# Fitting a nanobody to an immunity protein 35 domain

A surface that mixes nonpolar side chains, acidic groups and exposed backbone poses a chemical problem: a binder must cover the greasy parts while compensating any polar group it strips of water. Here that surface belonged to an immunity protein 35 domain-containing protein from Bifidobacterium, and the binder was a nanobody.

Target sequence: MDIHEAIKLAEQVYPNMGVFGAAQNDVAWIFGLDFKTAENHPSEVGLPQIAVDKQDGSIHQLTPGTDAFWHYMTPDTEEVPLSSL

Starting nanobody: QVQLVESGGGLVQAGGSLRLSCAASRRSHRPFTMAWFRQAPGKEREFVAKIRWSSGSTTYGDSVKGRFTISRDNAEYLVYLQMDSLKPEDTAVYYCAAGFNLNARTSPEDYDYWGQGTQVTVSS

Predicted structure:
Amino acid sequence: MDIHEAIKLAEQVYPNMGVFGAAQNDVAWIFGLDFKTAENHPSEVGLPQIAVDKQDGSIHQLTPGTDAFWHYMTPDTEEVPLSSL
Amino acid sequence: QVQLVESGGGLVQAGGSLRLSCAASRRSHRPFTMAWFRQAPGKEREFVAKIRWSSGSTTYGDSVKGRFTISRDNAEYLVYLQMDSLKPEDTAVYYCAAGFNLNARTSPEDYDYWGQGTQVTVSS
């Protein structure tokens, strides 16, 4: 799937948030999410970082040290400039 | 696993310079952001500088702007902190940190892996 489809899937799961950072590798799109408005911006419980699996579109929270984190954060992961979207 | 090893700390006179290095494993997962923090005795860990790995974009703490320069060597997975015009107030343990969060900024909580630290002592 392309990045726009992946963003749409991420926004369906996190409707109050938007993509403020992006990266990719062979297996996933990786998004840093943030609240769309200041009213939804609490004292920072930690902003979600997720993977969207390129094969099946499944969404995985990327908590450092977990199996999902190491599976989707491959050594070849590269940032995608949001300005190029 | 990400392993970070700092080097280059030591004793230097005020007005002098030091260069710190932070080595990350070449086969480890590449962080989005590398940073330096420092901690003086009895104080909280203070943000010094960060560099965004892909763009090379840098940010500095107010107390070090114009005196310190963070840089990277992509080929060797190295990060440097050049410290010029050193003051006694710069005396601290300096820590290298790696962030795998696309939103990493200037808080220690934004960083996932930390080195052991290297002591910098600036005498007057």

All structures and binding effects described here were computed, not measured. Numbering runs sequentially along each chain and follows no antibody scheme. Every swap was made in the nanobody, and each round was compared with the baseline, the best design up to that point.

1. Phe32Val with Asn101Arg was predicted to bind less strongly than the starting design. In CDR1, Phe32 had rested against the target's Ala23, Met73, Thr77 and Glu79, whereas valine only grazed Glu79. Arg101 in CDR3 found no firm partner, so the lost aromatic surface probably went uncompensated. Neither swap was kept.

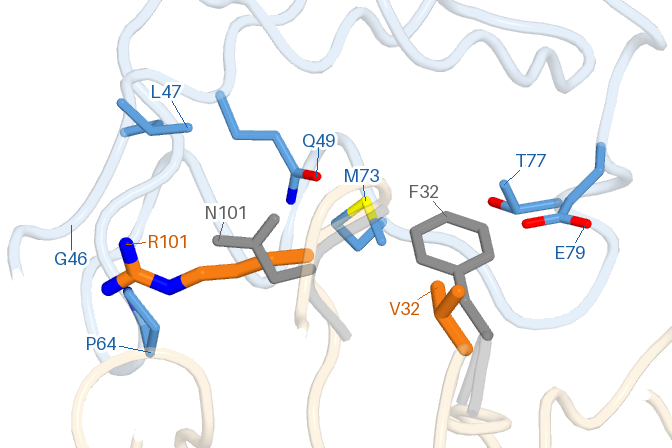
Phe32Val and Asn101Arg are shown with target Gln49, Met73, Thr77 and Glu79, with old side chains gray, new ones orange and target residues blue. The close-ups each come from a single predicted structure, whose polar contacts are dashed; the discussion ignores those that don't recur across predictions.

2. With Arg30Pro and Phe100Gln installed, the nanobody was modelled as a far inferior binder. Phe100 in CDR3 had covered target Phe69 and Met73, while Arg30 in CDR1 had been peripheral. The variant could not be placed reliably on the target, so its contacts offered no explanation, and it was dropped.

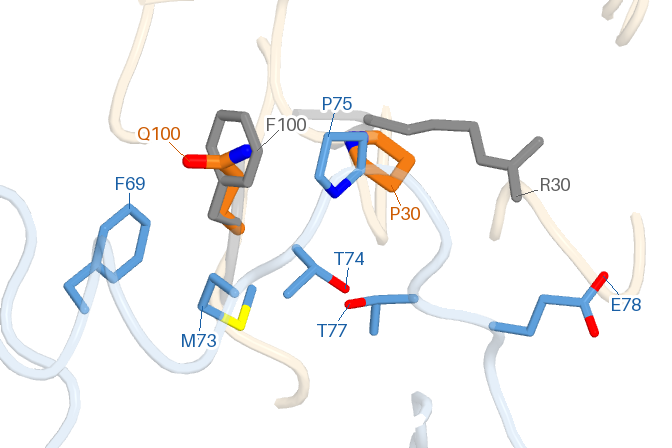
Phe100Gln and Arg30Pro are shown with target Phe69, Met73, Thr77 and Glu78.

3. Once Trp53Arg and Asn103Leu were introduced, binding was expected to increase. In CDR2, Trp53 had lacked a stable partner, but arginine hydrogen-bonded to the target's Thr77 backbone and formed a salt bridge with Glu78. In CDR3, Leu103 traded a hydrogen bond to the target's Leu33 backbone for packing against the strand residues Phe20 and Gly32. Either charge pairing or nonpolar burial could explain the gain, and both swaps entered the baseline.

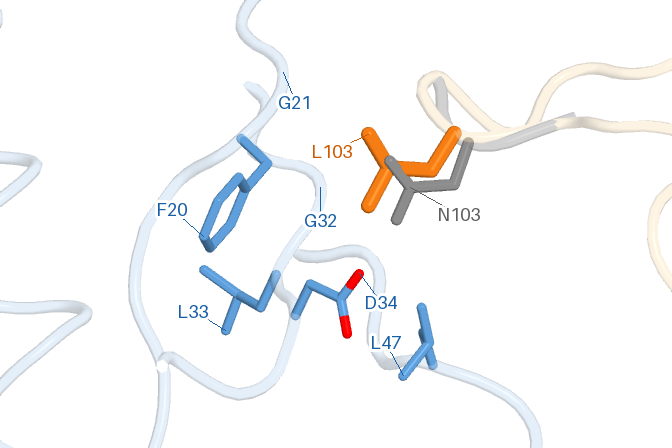
Asn103Leu is shown with target Phe20, Gly32 and Leu33.

4. Calculations indicated that Phe100Ala with Leu103Ala strongly disfavored complex formation. Ala100 kept the backbone hydrogen bond to target Gln49 and still met Phe69, but no longer reached Met73. Ala103 merely brushed the strands that leucine had covered. Methyl groups were apparently too small for these sites, and the baseline stood.

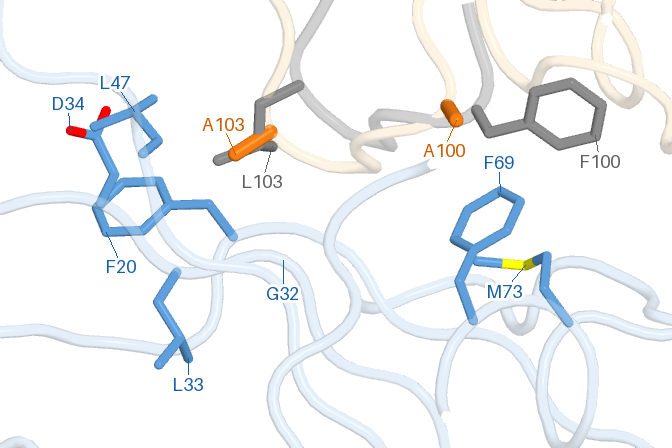
Leu103Ala and Phe100Ala are shown with target Phe20, Gly32, Phe69 and Met73.

5. The Phe100Tyr and Asp112Asn variant was predicted to bind less strongly than the baseline. Tyr100 retained target Gln49 and Phe69 but lost Met73, while Asn112 in CDR3 lay against target Pro64 as aspartate had. The binder's Arg53 also lost its salt bridge. The added hydroxyl may have suited the nonpolar patch poorly, and the pair was discarded.

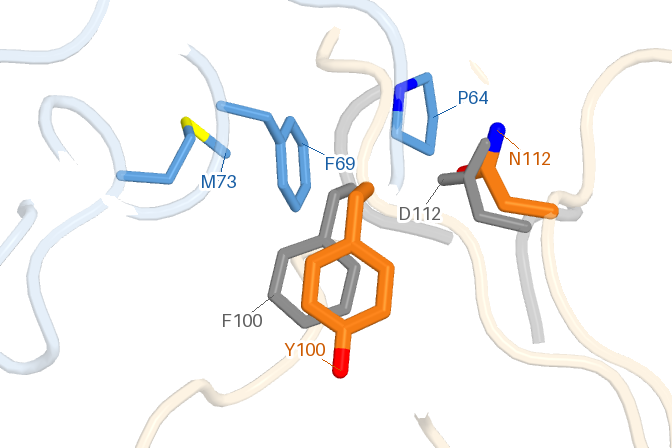
Phe100Tyr and Asp112Asn are shown with target Pro64, Phe69 and Met73.

6. With Asn101Glu, Leu103Phe and Tyr113Phe in CDR3, the computed result was an inferior binder. Positions 101 and 113 kept their contacts, and Phe103 spread onto target Gly21 and Leu33. However, the neighboring binder residue Leu102 lost target Ala23 and Glu79, suggesting that the ring gained its contacts at a neighbor's expense. The baseline was unchanged.

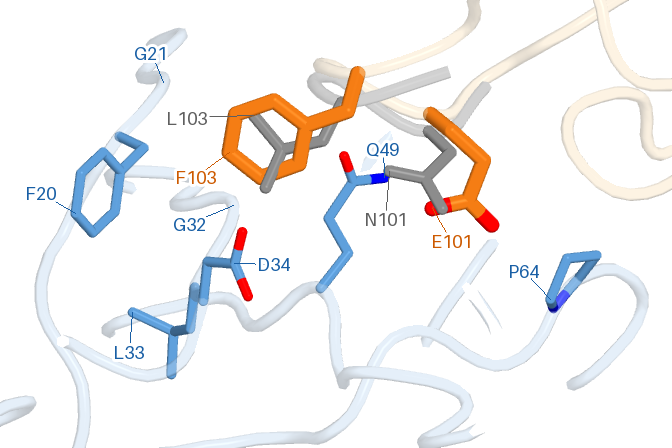
Leu103Phe and Asn101Glu are shown with target Phe20, Gly21, Leu33 and Gln49.

7. After Ser28Gly and Asp110Gly, binding was expected to rise. Gly28 in CDR1 only skimmed target Pro75, and position 110 in CDR3 had no lasting contact before or after. Elsewhere, the binder's Leu102 gained target Gly32 and Gln49, and its Leu103 gained Pro42, although its Arg53 lost the salt bridge. Glycine's flexibility may have let the loops settle differently. Both swaps were carried forward.

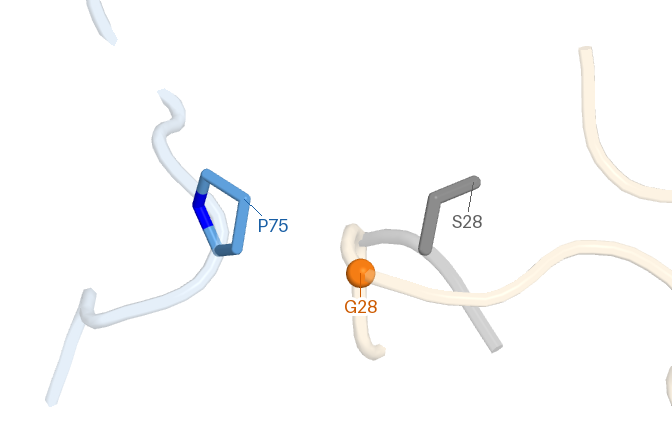
Ser28Gly is shown with target Pro75.

8. In the calculations, Asn101Asp with Leu102Val disfavored complex formation. Leu102 in CDR3 had lain across the target's strands at Gly21, Ala22, Ile30, Phe31 and Gly32, also reaching Gln49 and Glu79. Valine preserved the backbone hydrogen bond to Gln49 but packed only against Gly21 and Ala22. Since position 101 remained marginal, the shorter reach seemed the likelier cause. Both swaps were dropped.

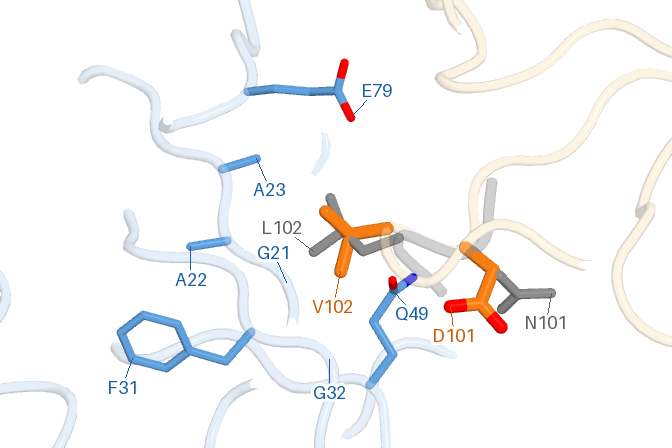
Leu102Val and Asn101Asp are shown with target Gly21, Ala22, Phe31 and Gln49.

9. Phe32Asn with Leu102Ile was predicted to bind far less strongly than the baseline. Asn32 held none of the ring's contacts. Ile102, although the same size as leucine, gave up packing against target Ile30, Gln49 and Glu79, plausibly because it branches closer to the backbone. The two losses could not be separated, and neither swap was kept.

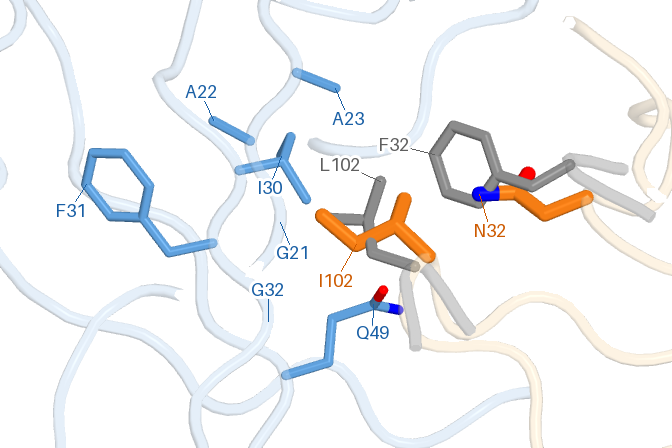
Leu102Ile and Phe32Asn are shown with target Gly21, Ala23, Ile30 and Gln49.

10. Carrying His29Val, Leu103Thr and Arg105Phe, the nanobody was modelled as a poorer binder. In CDR1, Val29 kept target Trp70 but lost Thr74, Pro75 and the hydrogen bond to the Met73 backbone. In CDR3, Thr103 withdrew from target Phe20 and Gly32, and Phe105 lost arginine's hydrogen bond to the target's Glu44 backbone. Any of these could have mattered, and the baseline stood.

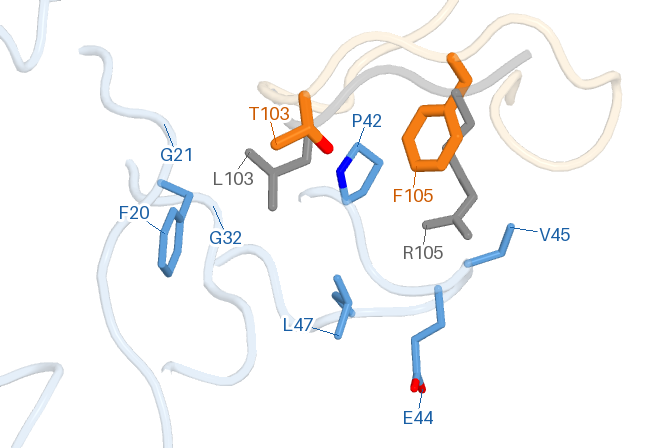
Leu103Thr and Arg105Phe are shown with target Phe20, Gly32, Pro42 and Glu44.

11. Once Arg30Ile, Arg52Thr and Leu102Thr were made, binding was expected to fall sharply. No dependable arrangement of the complex emerged, so the cause could only be inferred from the old contacts. Threonine could not replace the salt bridge from Arg52 in CDR2 to target Glu79, and was probably too short and polar at 102. The set was rejected.

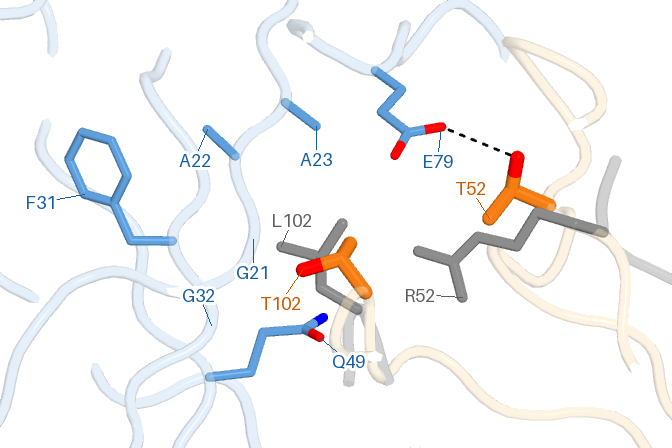
Leu102Thr and Arg52Thr are shown with target Gly21, Ala22, Gln49 and Glu79.

12. Calculations indicated that Phe32Trp with Leu103Gln heavily disfavored the complex. Tryptophan met the same target residues as phenylalanine. Gln103 hydrogen-bonded to the target backbone at Leu33 and Pro48 but left Phe20 and Pro42, and the binder's Leu102 and Arg105 also lost contacts. The new bonds may not have repaid the lost packing, although strain from the larger ring was also possible. Neither swap was retained.

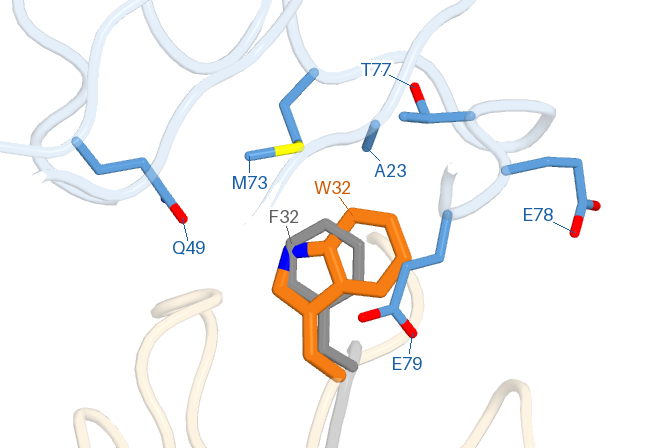
Phe32Trp is shown with target Ala23, Met73, Thr77 and Glu79.

13. The Arg53Asn, Arg105Ser and Tyr113His variant was predicted to bind more weakly. Asn53 lost a light touch on target Thr77, Ser105 let go of target Glu44 and scarcely reached Pro42, and His113 left target Trp70. Smaller side chains and less positive charge probably both suited this acidic target less well. The baseline was kept.

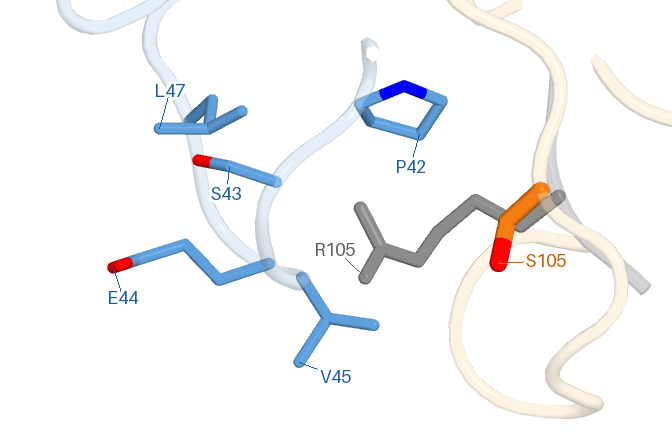
Arg105Ser is shown with target Pro42 and Glu44.

14. With Arg53Leu and Asn101Asp installed, the prediction was for an inferior binder. Neither position had been closely engaged, but the binder's Leu102 lost packing against target Gln49, and its Tyr113 lost Trp70. The local contacts explained little, though both swaps made the binder more negative against an acidic partner. They were discarded.

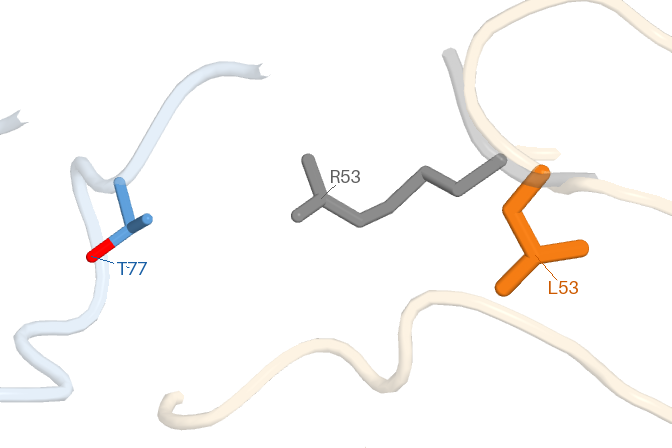
Arg53Leu is shown with target Thr77.

15. Following Arg52Ser and Leu103Arg, binding was expected to decrease. Ser52 gave up the salt bridge to target Glu79. Arg103 stayed on target Phe20 and paired with Asp34 but left Gly32 and Pro42, while the binder's Arg105 paired with target Glu44. The new ion pairs apparently did not make up for the losses, and the baseline stood.

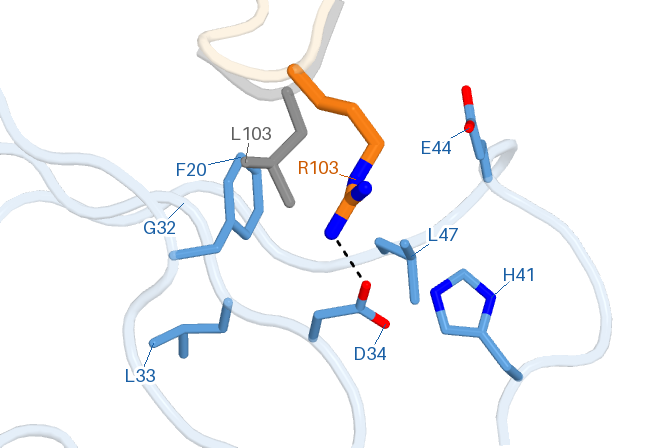
Leu103Arg is shown with target Phe20, Gly32, Asp34 and Glu44.

16. Calculations indicated that His29Pro, Met34Ile and Asp112Ser together favored complex formation. Pro29 gave up histidine's hydrogen bond and its contacts with target Thr74 and Pro75, settling against Phe69, Trp70 and Met73. The binder's Val2 also reached Trp70. Ile34 in CDR1 made no stable target contact, and Ser112 stayed on target Pro64. A compact nonpolar ring plausibly suited the aromatic helix, although its effect was not isolated. All three swaps joined the baseline.

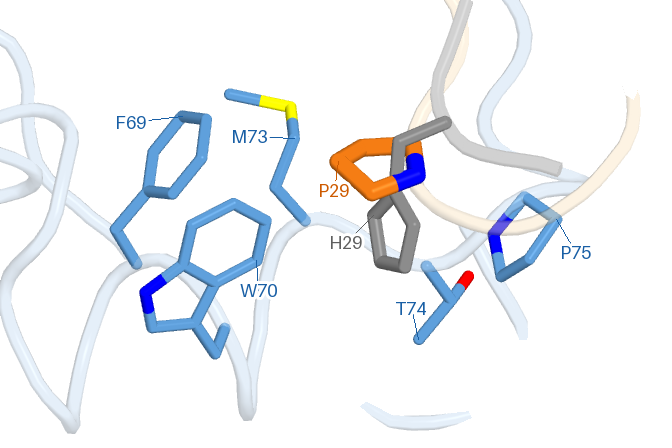
His29Pro is shown with target Phe69, Trp70 and Met73.

17. The Arg30Glu, Arg53Met and Leu103Phe variant was predicted to bind less strongly than the baseline. Glu30 lost a glancing contact with target Pro75, and Met53 lost the hydrogen bond that arginine made to the target's Thr77 backbone. Phe103 covered more of the target, but the binder's Leu102 again lost packing, this time against Gly32. Crowding or the loss of positive charge could have been responsible, and the set was dropped.

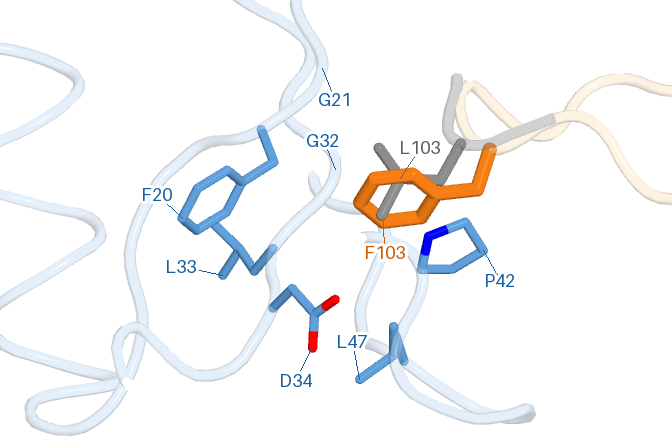
Leu103Phe is shown with target Phe20, Gly32, Leu33, Pro42 and Leu47.

18. With Arg52Gln, Asn101Trp and Leu103Met installed, the nanobody was modelled as a much poorer binder. Trp101 lay against target Gln49 and Pro64, and Met103 extended to target Leu33 and Asp34. However, Gln52 lost the salt bridge to target Glu79, while the binder's Val2 and Leu102 lost Trp70 and Gly32, respectively. The added packing seemed insufficient compensation, and none of the swaps was kept.

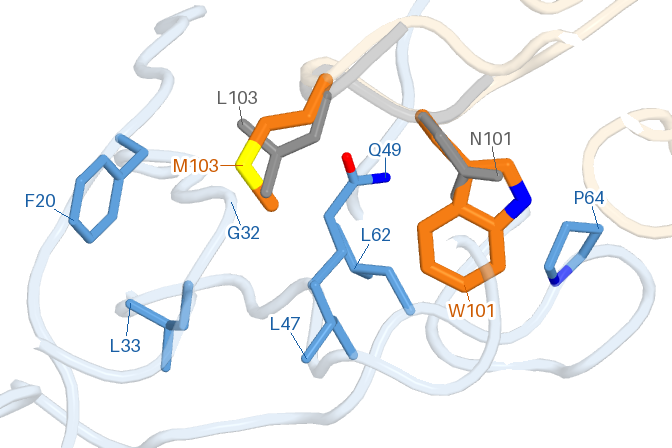
Leu103Met and Asn101Trp are shown with target Phe20, Leu33, Gln49 and Pro64.

The best design came from round 16 and was predicted to bind far better than the start, with a confidently modelled interface. It carried Ser28Gly, His29Pro, Met34Ile, Trp53Arg, Asn103Leu, Asp110Gly and Asp112Ser.

Final nanobody: QVQLVESGGGLVQAGGSLRLSCAASRRGPRPFTIAWFRQAPGKEREFVAKIRRSSGSTTYGDSVKGRFTISRDNAEYLVYLQMDSLKPEDTAVYYCAAGFNLLARTSPEGYSYWGQGTQVTVSS

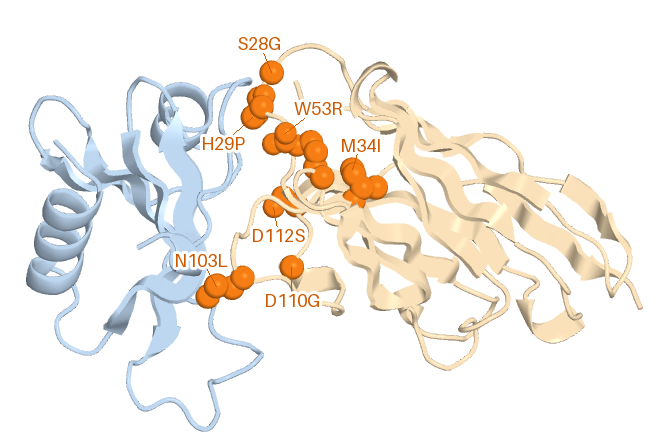
The whole final complex is shown with the target pale blue, the binder pale orange and side chains that differ from the start as orange spheres.

Because the swaps came in groups, the preference at each position remained an inference. The predictions favored a nonpolar center in CDR3: Phe100 against target Phe69, and leucines at 102 and 103 over the target's strands, with backbone hydrogen bonds from 100 and 102 to target Gln49. In CDR1 they favored Pro29 against the target's aromatic helix and Phe32 against its Ala23 and Met73. Around this center, they favored Arg52 paired with target Glu79, arginines at 53 and 105, Tyr113 beside target Trp70, and glycines at 28 and 110.

The predictions went against designs that shrank the rings at 32 or 100, placed a beta-branched residue at 102, replaced Leu103 with a smaller, polar or bulkier side chain, or removed the charge at 52. They favored keeping this fit intact over adding contacts that disturbed it.